Tuning a helical minibinder against a MATH domain-containing protein

The target was a MATH domain-containing protein from Brassicaceae, possibly a single domain of it: MGNQMETHNTENVNDFIVDLSHVKLVNWIFKTHPETAVKVKLQNQQLRTTCMNLLVGIIQKLYHKPLHDLSESELSKVSEDLSDLTKVGFDLQWLSSKLGKVCLDRKNHHASEARIGEIEQQVKKLEVMRSDLKADLEEEKTKLKRL

The starting binder had 75 residues: MSEEDLTEADKAEARLLAFILMDEMEEAGYELDPDSENFDEMISEFVEESAEPDEYPEYVKRFIREYAERRKESR

The site combined a nonpolar patch of the target, around L25, W28 and Y63, with the lysines K24, K31, K65, K98 and K101. The binder laid its first helix across the patch and met several of the lysines with acidic side chains. Every structure and every effect on binding described here was predicted by computation, not measured. Each variant was made by swapping binder residues in the running best, initially the starting design.

The first variant combined E to D at positions 13 and 52, L to K at position 16 and A to P at position 51, and scored below the start. Binder E13 had touched target K24, L16 had rested against target L25, Q60 and Y63, and loop residues A51 and E52 had held target K31. The variant could not be placed reliably, but putting a charge on the nonpolar patch was one plausible cost.

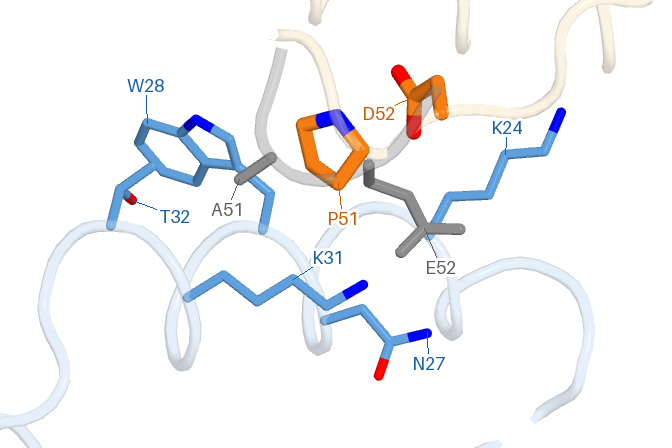
A to P at position 51 and E to D at position 52, overlaid on the earlier pose, with old side chains gray, new ones orange and target residues, including K24, N27 and K31, blue. Here and below, any dashes link polar atoms that lie close in one sampled model; the text follows the consensus of the predictions, so the two can differ.

Swapping F to S at position 19, A to S at position 51 and D to H at position 54 was expected to hurt. Binder F19 had lain against target H64 and K65, and D54 had paired with target K24. The new pose was uncertain, though losing both a ring and a negative charge may have mattered.

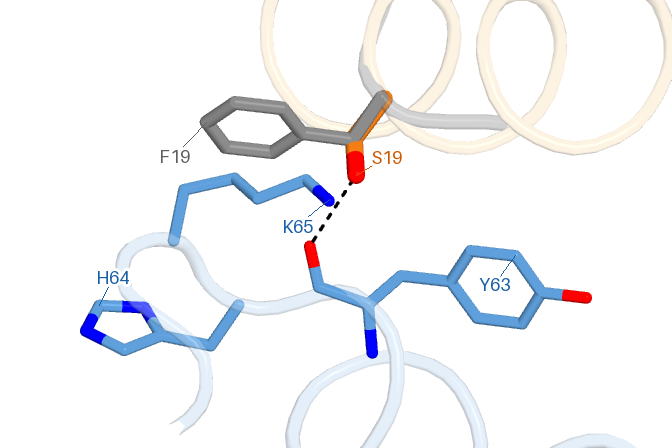
F to S at position 19, beside target Y63, H64 and K65.

With E to S at position 13 and E to K at position 27, the modelled interaction got weaker. No dependable pose emerged. Serine offered less reach toward target K24, and lysine at position 27 may have repelled target K101, the glutamate's former salt-bridge partner.

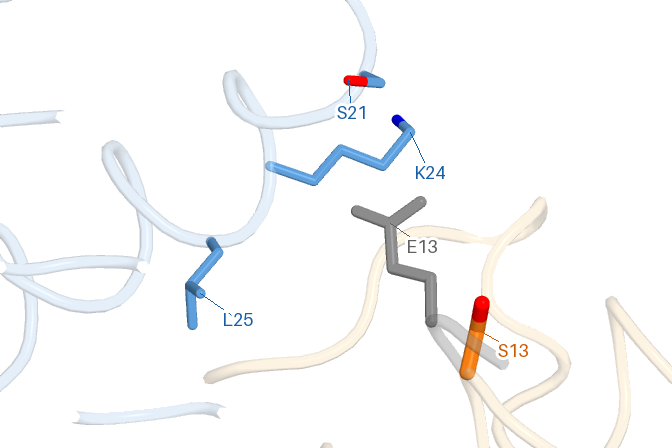
E to S at position 13, near target S21, K24 and L25.

I to W at position 20 with E to R at position 24 made binding less likely, by the model. Binder I20 had fitted against target W28 and Y63, while E24 accepted a hydrogen bond from that tryptophan. The new arrangement was unresolved, but a bulky ring could have crowded the patch, and arginine's side chain could not accept the bond.

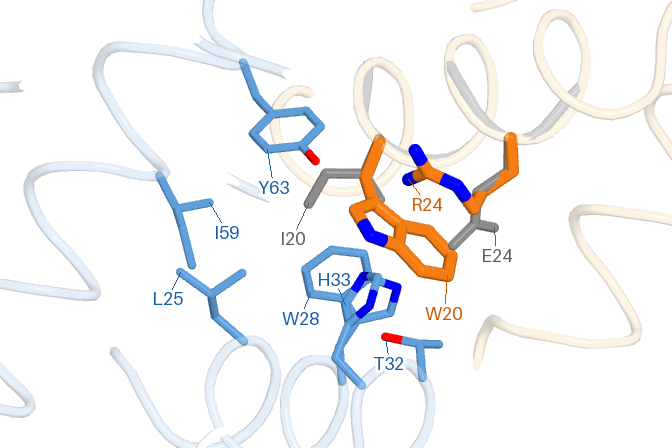
I to W at position 20 and E to R at position 24, overlaid on the earlier pose near target W28 and Y63.

E to K at position 45, in the second helix, and Y to F at position 56, in the third, together scored above the start and became the running best. Neither position touched the target consistently before or after, and binder E52 lost its hydrogen bond to target N27, so the contacts did not explain the gain.

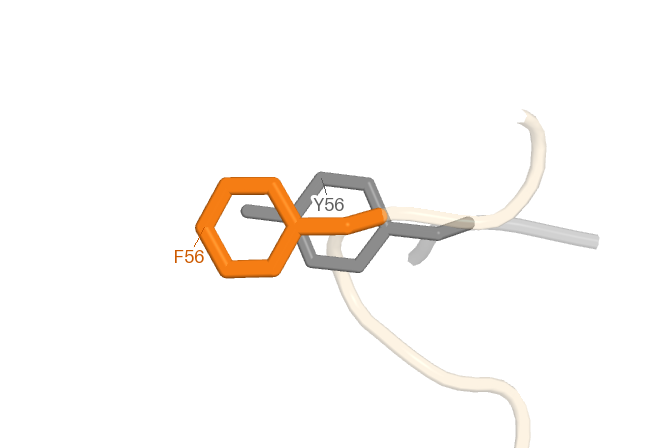
Y to F at position 56, with no target residue close enough to draw.

S to V at position 50, alone, scored far below the running best. This second-helix serine had made no lasting target contact, and the variant had no trustworthy pose, leaving the drop unexplained.

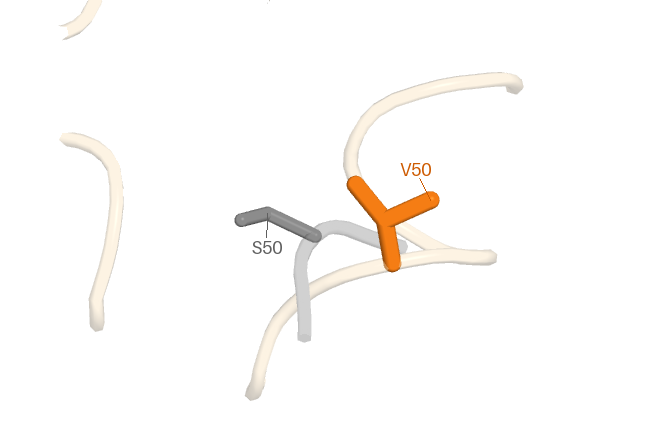
S to V at position 50, overlaid on the earlier pose, with no target residue in range.

Pairing F to Y at position 19 with E to V at position 55 made the modelled interaction much weaker. The old residues had touched target H64 and K65, and target K24, respectively. Without a reliable pose, the added hydroxyl and the loss of an acid beside a lysine both remained possible causes.

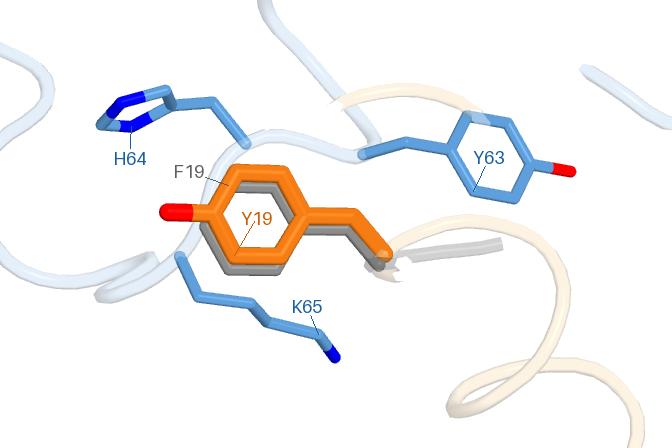
F to Y at position 19, beside target Y63, H64 and K65.

A to V at position 68 and S to A at position 74 were together expected to hurt. Both third-helix positions stayed off the interface. Elsewhere, a backbone hydrogen bond to target K31 passed from binder A51 to E49, and binder E52 lost contact with target K24 and W28, suggesting an indirect effect.

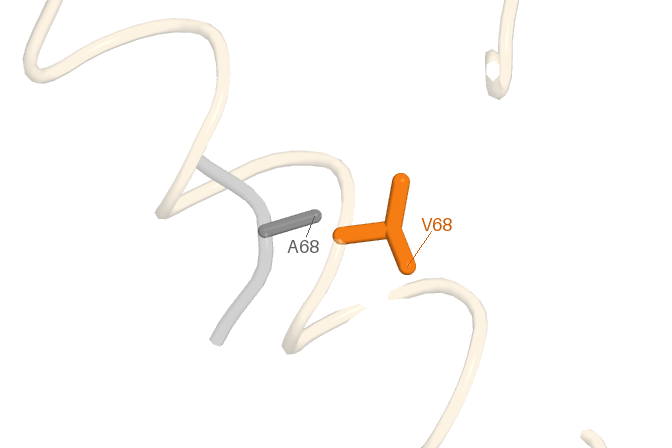
A to V at position 68, with no target residue nearby.

Combining S to V at position 50, P to V at position 57 and A to V at position 68 strengthened the modelled interaction, and all three were carried forward. Binder V50 and L17 now leaned on target W28, while positions 57 and 68 stayed out of contact. Binder E13 gained a contact with target H22 and a hydrogen bond to the backbone of target V23, although contacts with target H64, K31 and K24 were lost elsewhere. Valine offered a nonpolar surface for the tryptophan ring, yet the same swap at position 50 had fared badly alone, so its effect apparently depended on its companions.

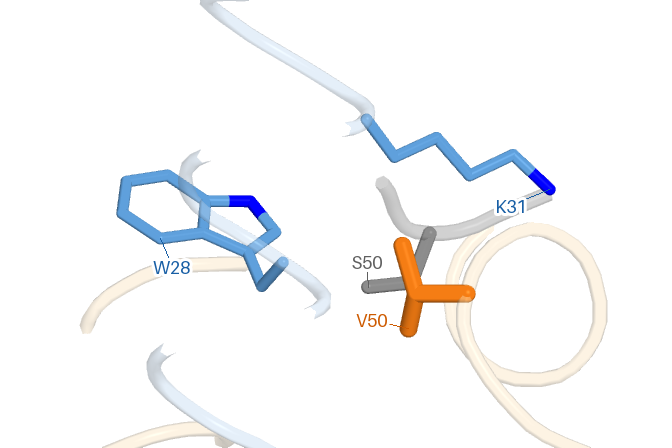
S to V at position 50, with the old binder overlaid on the new pose beside target W28 and K31.

I to L at position 20, V to F at position 50 and Y to F at position 67 gave a variant less likely to bind, by the model. Binder L20 additionally reached target I59, F50 reached target K31, and F67 settled against target K65, which the tyrosine had only grazed. However, binder E24 lost its hydrogen bond to target W28, which may have outweighed the extra packing.

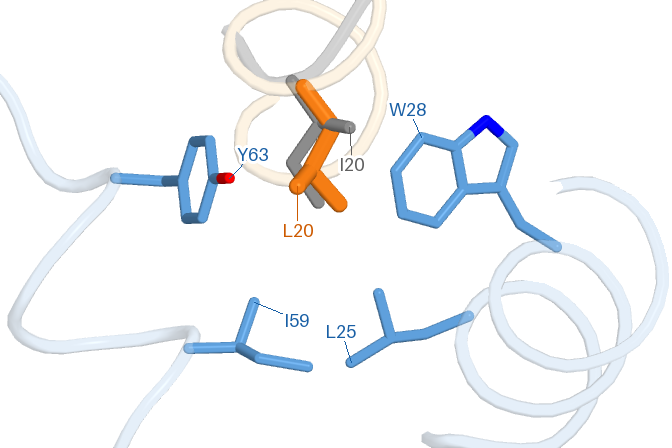
I to L at position 20, among target L25, W28, I59 and Y63.

P to D at position 53 was expected to help and joined the running best. This loop position made no steady contact in either form, but binder D23 gained a salt bridge to target K65, and A51 came against target K24. A freer loop, or more negative charge near a lysine-rich site, could have been responsible.

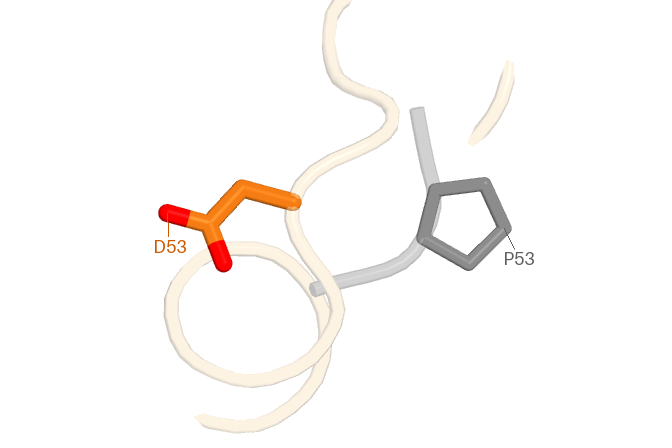
P to D at position 53, with the old binder overlaid on the new pose and no target residue in range.

A variant with E to Q at position 13, I to V at position 20 and F to A at position 56 scored below the running best. Binder E13 had been hydrogen-bonding to the target backbone from V23 to L25, and glutamine extended this back to target L20. Binder V20 kept its partners, position 56 kept a contact it had by then acquired with target K24, and D53 paired with that lysine. But binder L16 lost target Y63, and L17 lost target K24 and L25, suggesting that new polar bonds did not repay looser packing.

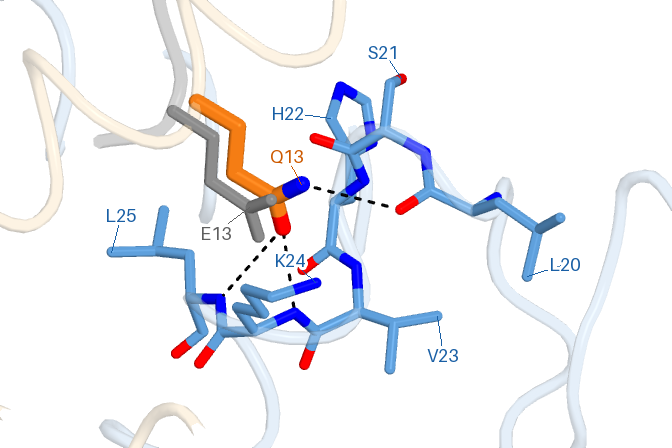
E to Q at position 13, along target residues L20 to L25.

After E to D at position 13 and F to Y at position 56, the modelled interaction got much weaker. The tyrosine still touched target K24, but the aspartate lost the backbone hydrogen bonds and merely brushed target S21. Binder L17 again parted from target K24 and L25. Aspartate, one carbon shorter than glutamate, probably kept the charge without the necessary reach.

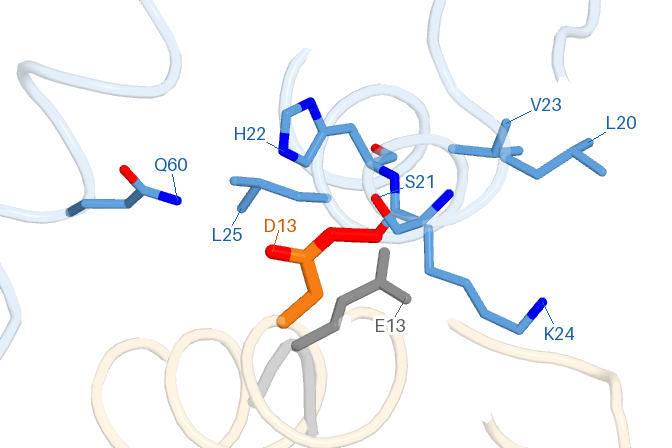
E to D at position 13, with target L20 to L25 and Q60.

F to W at position 19, E to D at position 27 and F to Q at position 56 were expected to hurt greatly. The old residues had met target K65, K101 and K24, respectively. Disturbing three lysine contacts may have been too much, though no clear pose was available to show it.

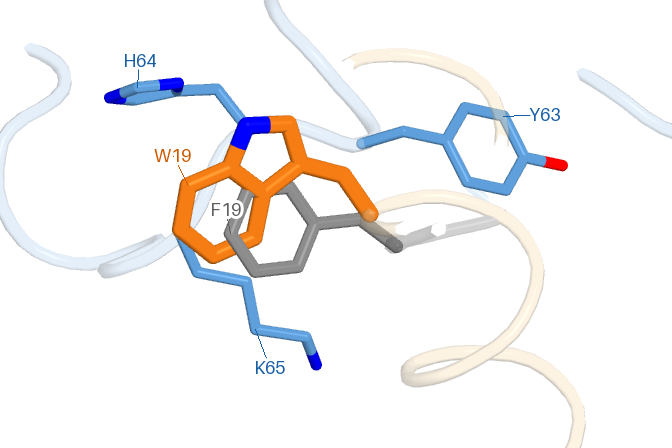
F to W at position 19, beside target Y63, H64 and K65.

D to E at position 10, I to V at position 43, K to E at position 61 and S to A at position 74 made binding more likely, by the model, and were all kept. None of these helical positions contacted the target steadily, before or after, but binder Y67 now rested against target K65. The benefit was presumably indirect and could not be assigned to one swap.

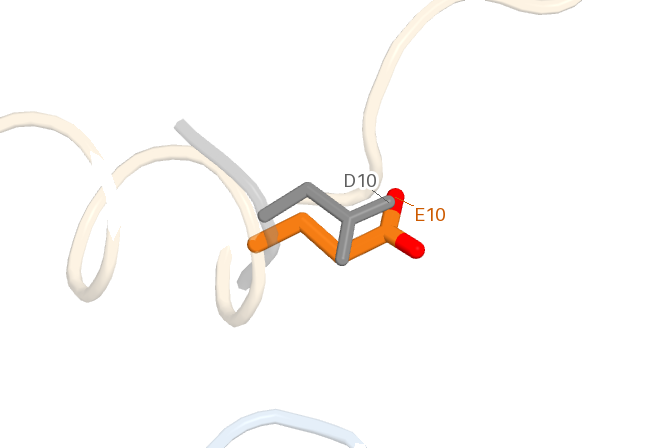
D to E at position 10, with no target residue nearby.

E to Y at position 13, L to F at position 16 and E to N at position 27 scored far below the running best. The variant's placement was uncertain. It lacked the carboxylates that had held the target backbone and target K101, and its phenylalanine may have fitted poorly where leucine had nestled among target L25, I59, Q60 and Y63.

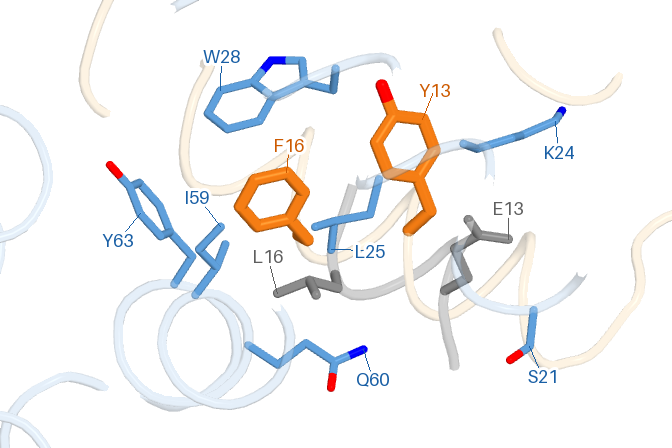
E to Y at position 13 and L to F at position 16, near target K24, L25, Q60 and Y63.

V to A at position 47, R to N at position 62 and E to R at position 69 left the modelled interaction about unchanged and were not kept. All three helical positions stayed outside the interface, although binder Y67 lost its contact with target K65.

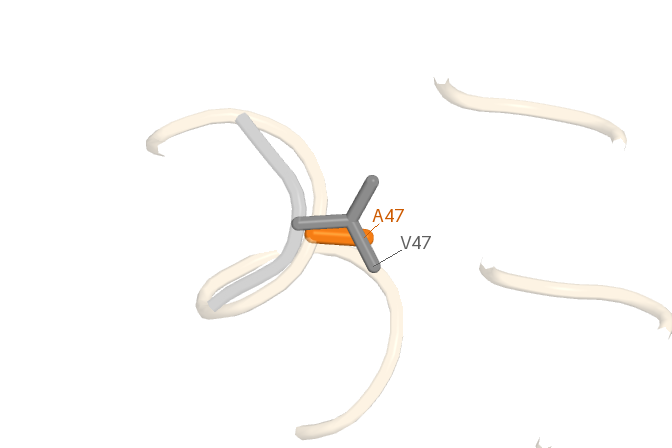
V to A at position 47, with no target residue in range.

D to N at position 5 with E to N at position 66 scored about level with the running best, which stayed in place. Neither the loop position nor the third-helix one engaged the target in either form.

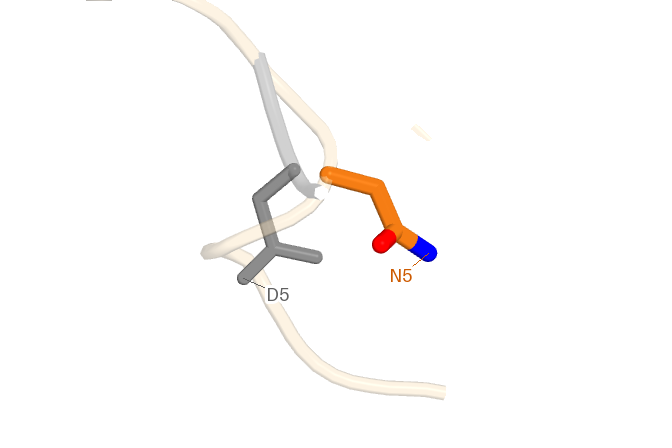
D to N at position 5, with no target residue close enough to draw.

The best design overall scored far above the start and had a confidently predicted interface: MSEEDLTEAEKAEARLLAFILMDEMEEAGYELDPDSENFDEMVSKFVEEVAEDDEFVEYVERFIREYVERRKEAR

Its new residues were E10, V43, K45, V50, D53, F56, V57, E61, V68 and A74. Of these, only V50 and F56 steadily touched the target.

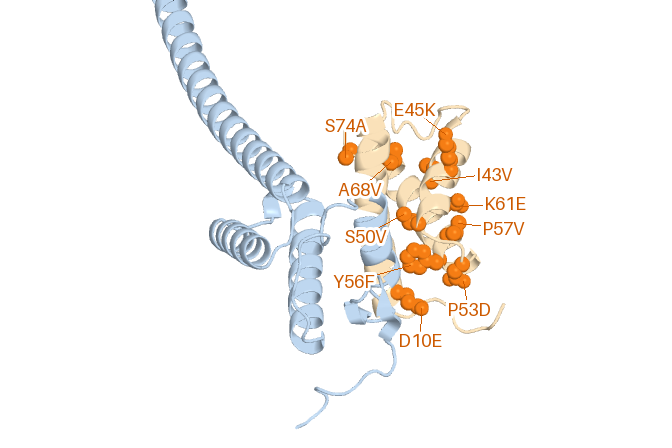
The final complex, with the target pale blue, the binder pale orange and side chains that differ from the start as orange spheres.

The predictions favored moderately sized nonpolar side chains at binder positions 16, 17, 20 and 50, covering target L25, W28, I59 and Y63. Around them, they favored glutamate at position 13 to reach the target backbone from V23 to L25, and glutamate at position 24 to hydrogen-bond with target W28. The target's lysines were met by acids, with binder D23 pairing with K65 and K98, E27 with K101 and E49 with K31, and by rings, with binder F19 and Y67 against K65 and F56 against K24.

They disfavored variants that shortened position 13, put charge or extra bulk on the nonpolar patch, or removed acids facing lysines, though these swaps always came with others. The predicted gains came from keeping the original contact residues and changing the positions around them.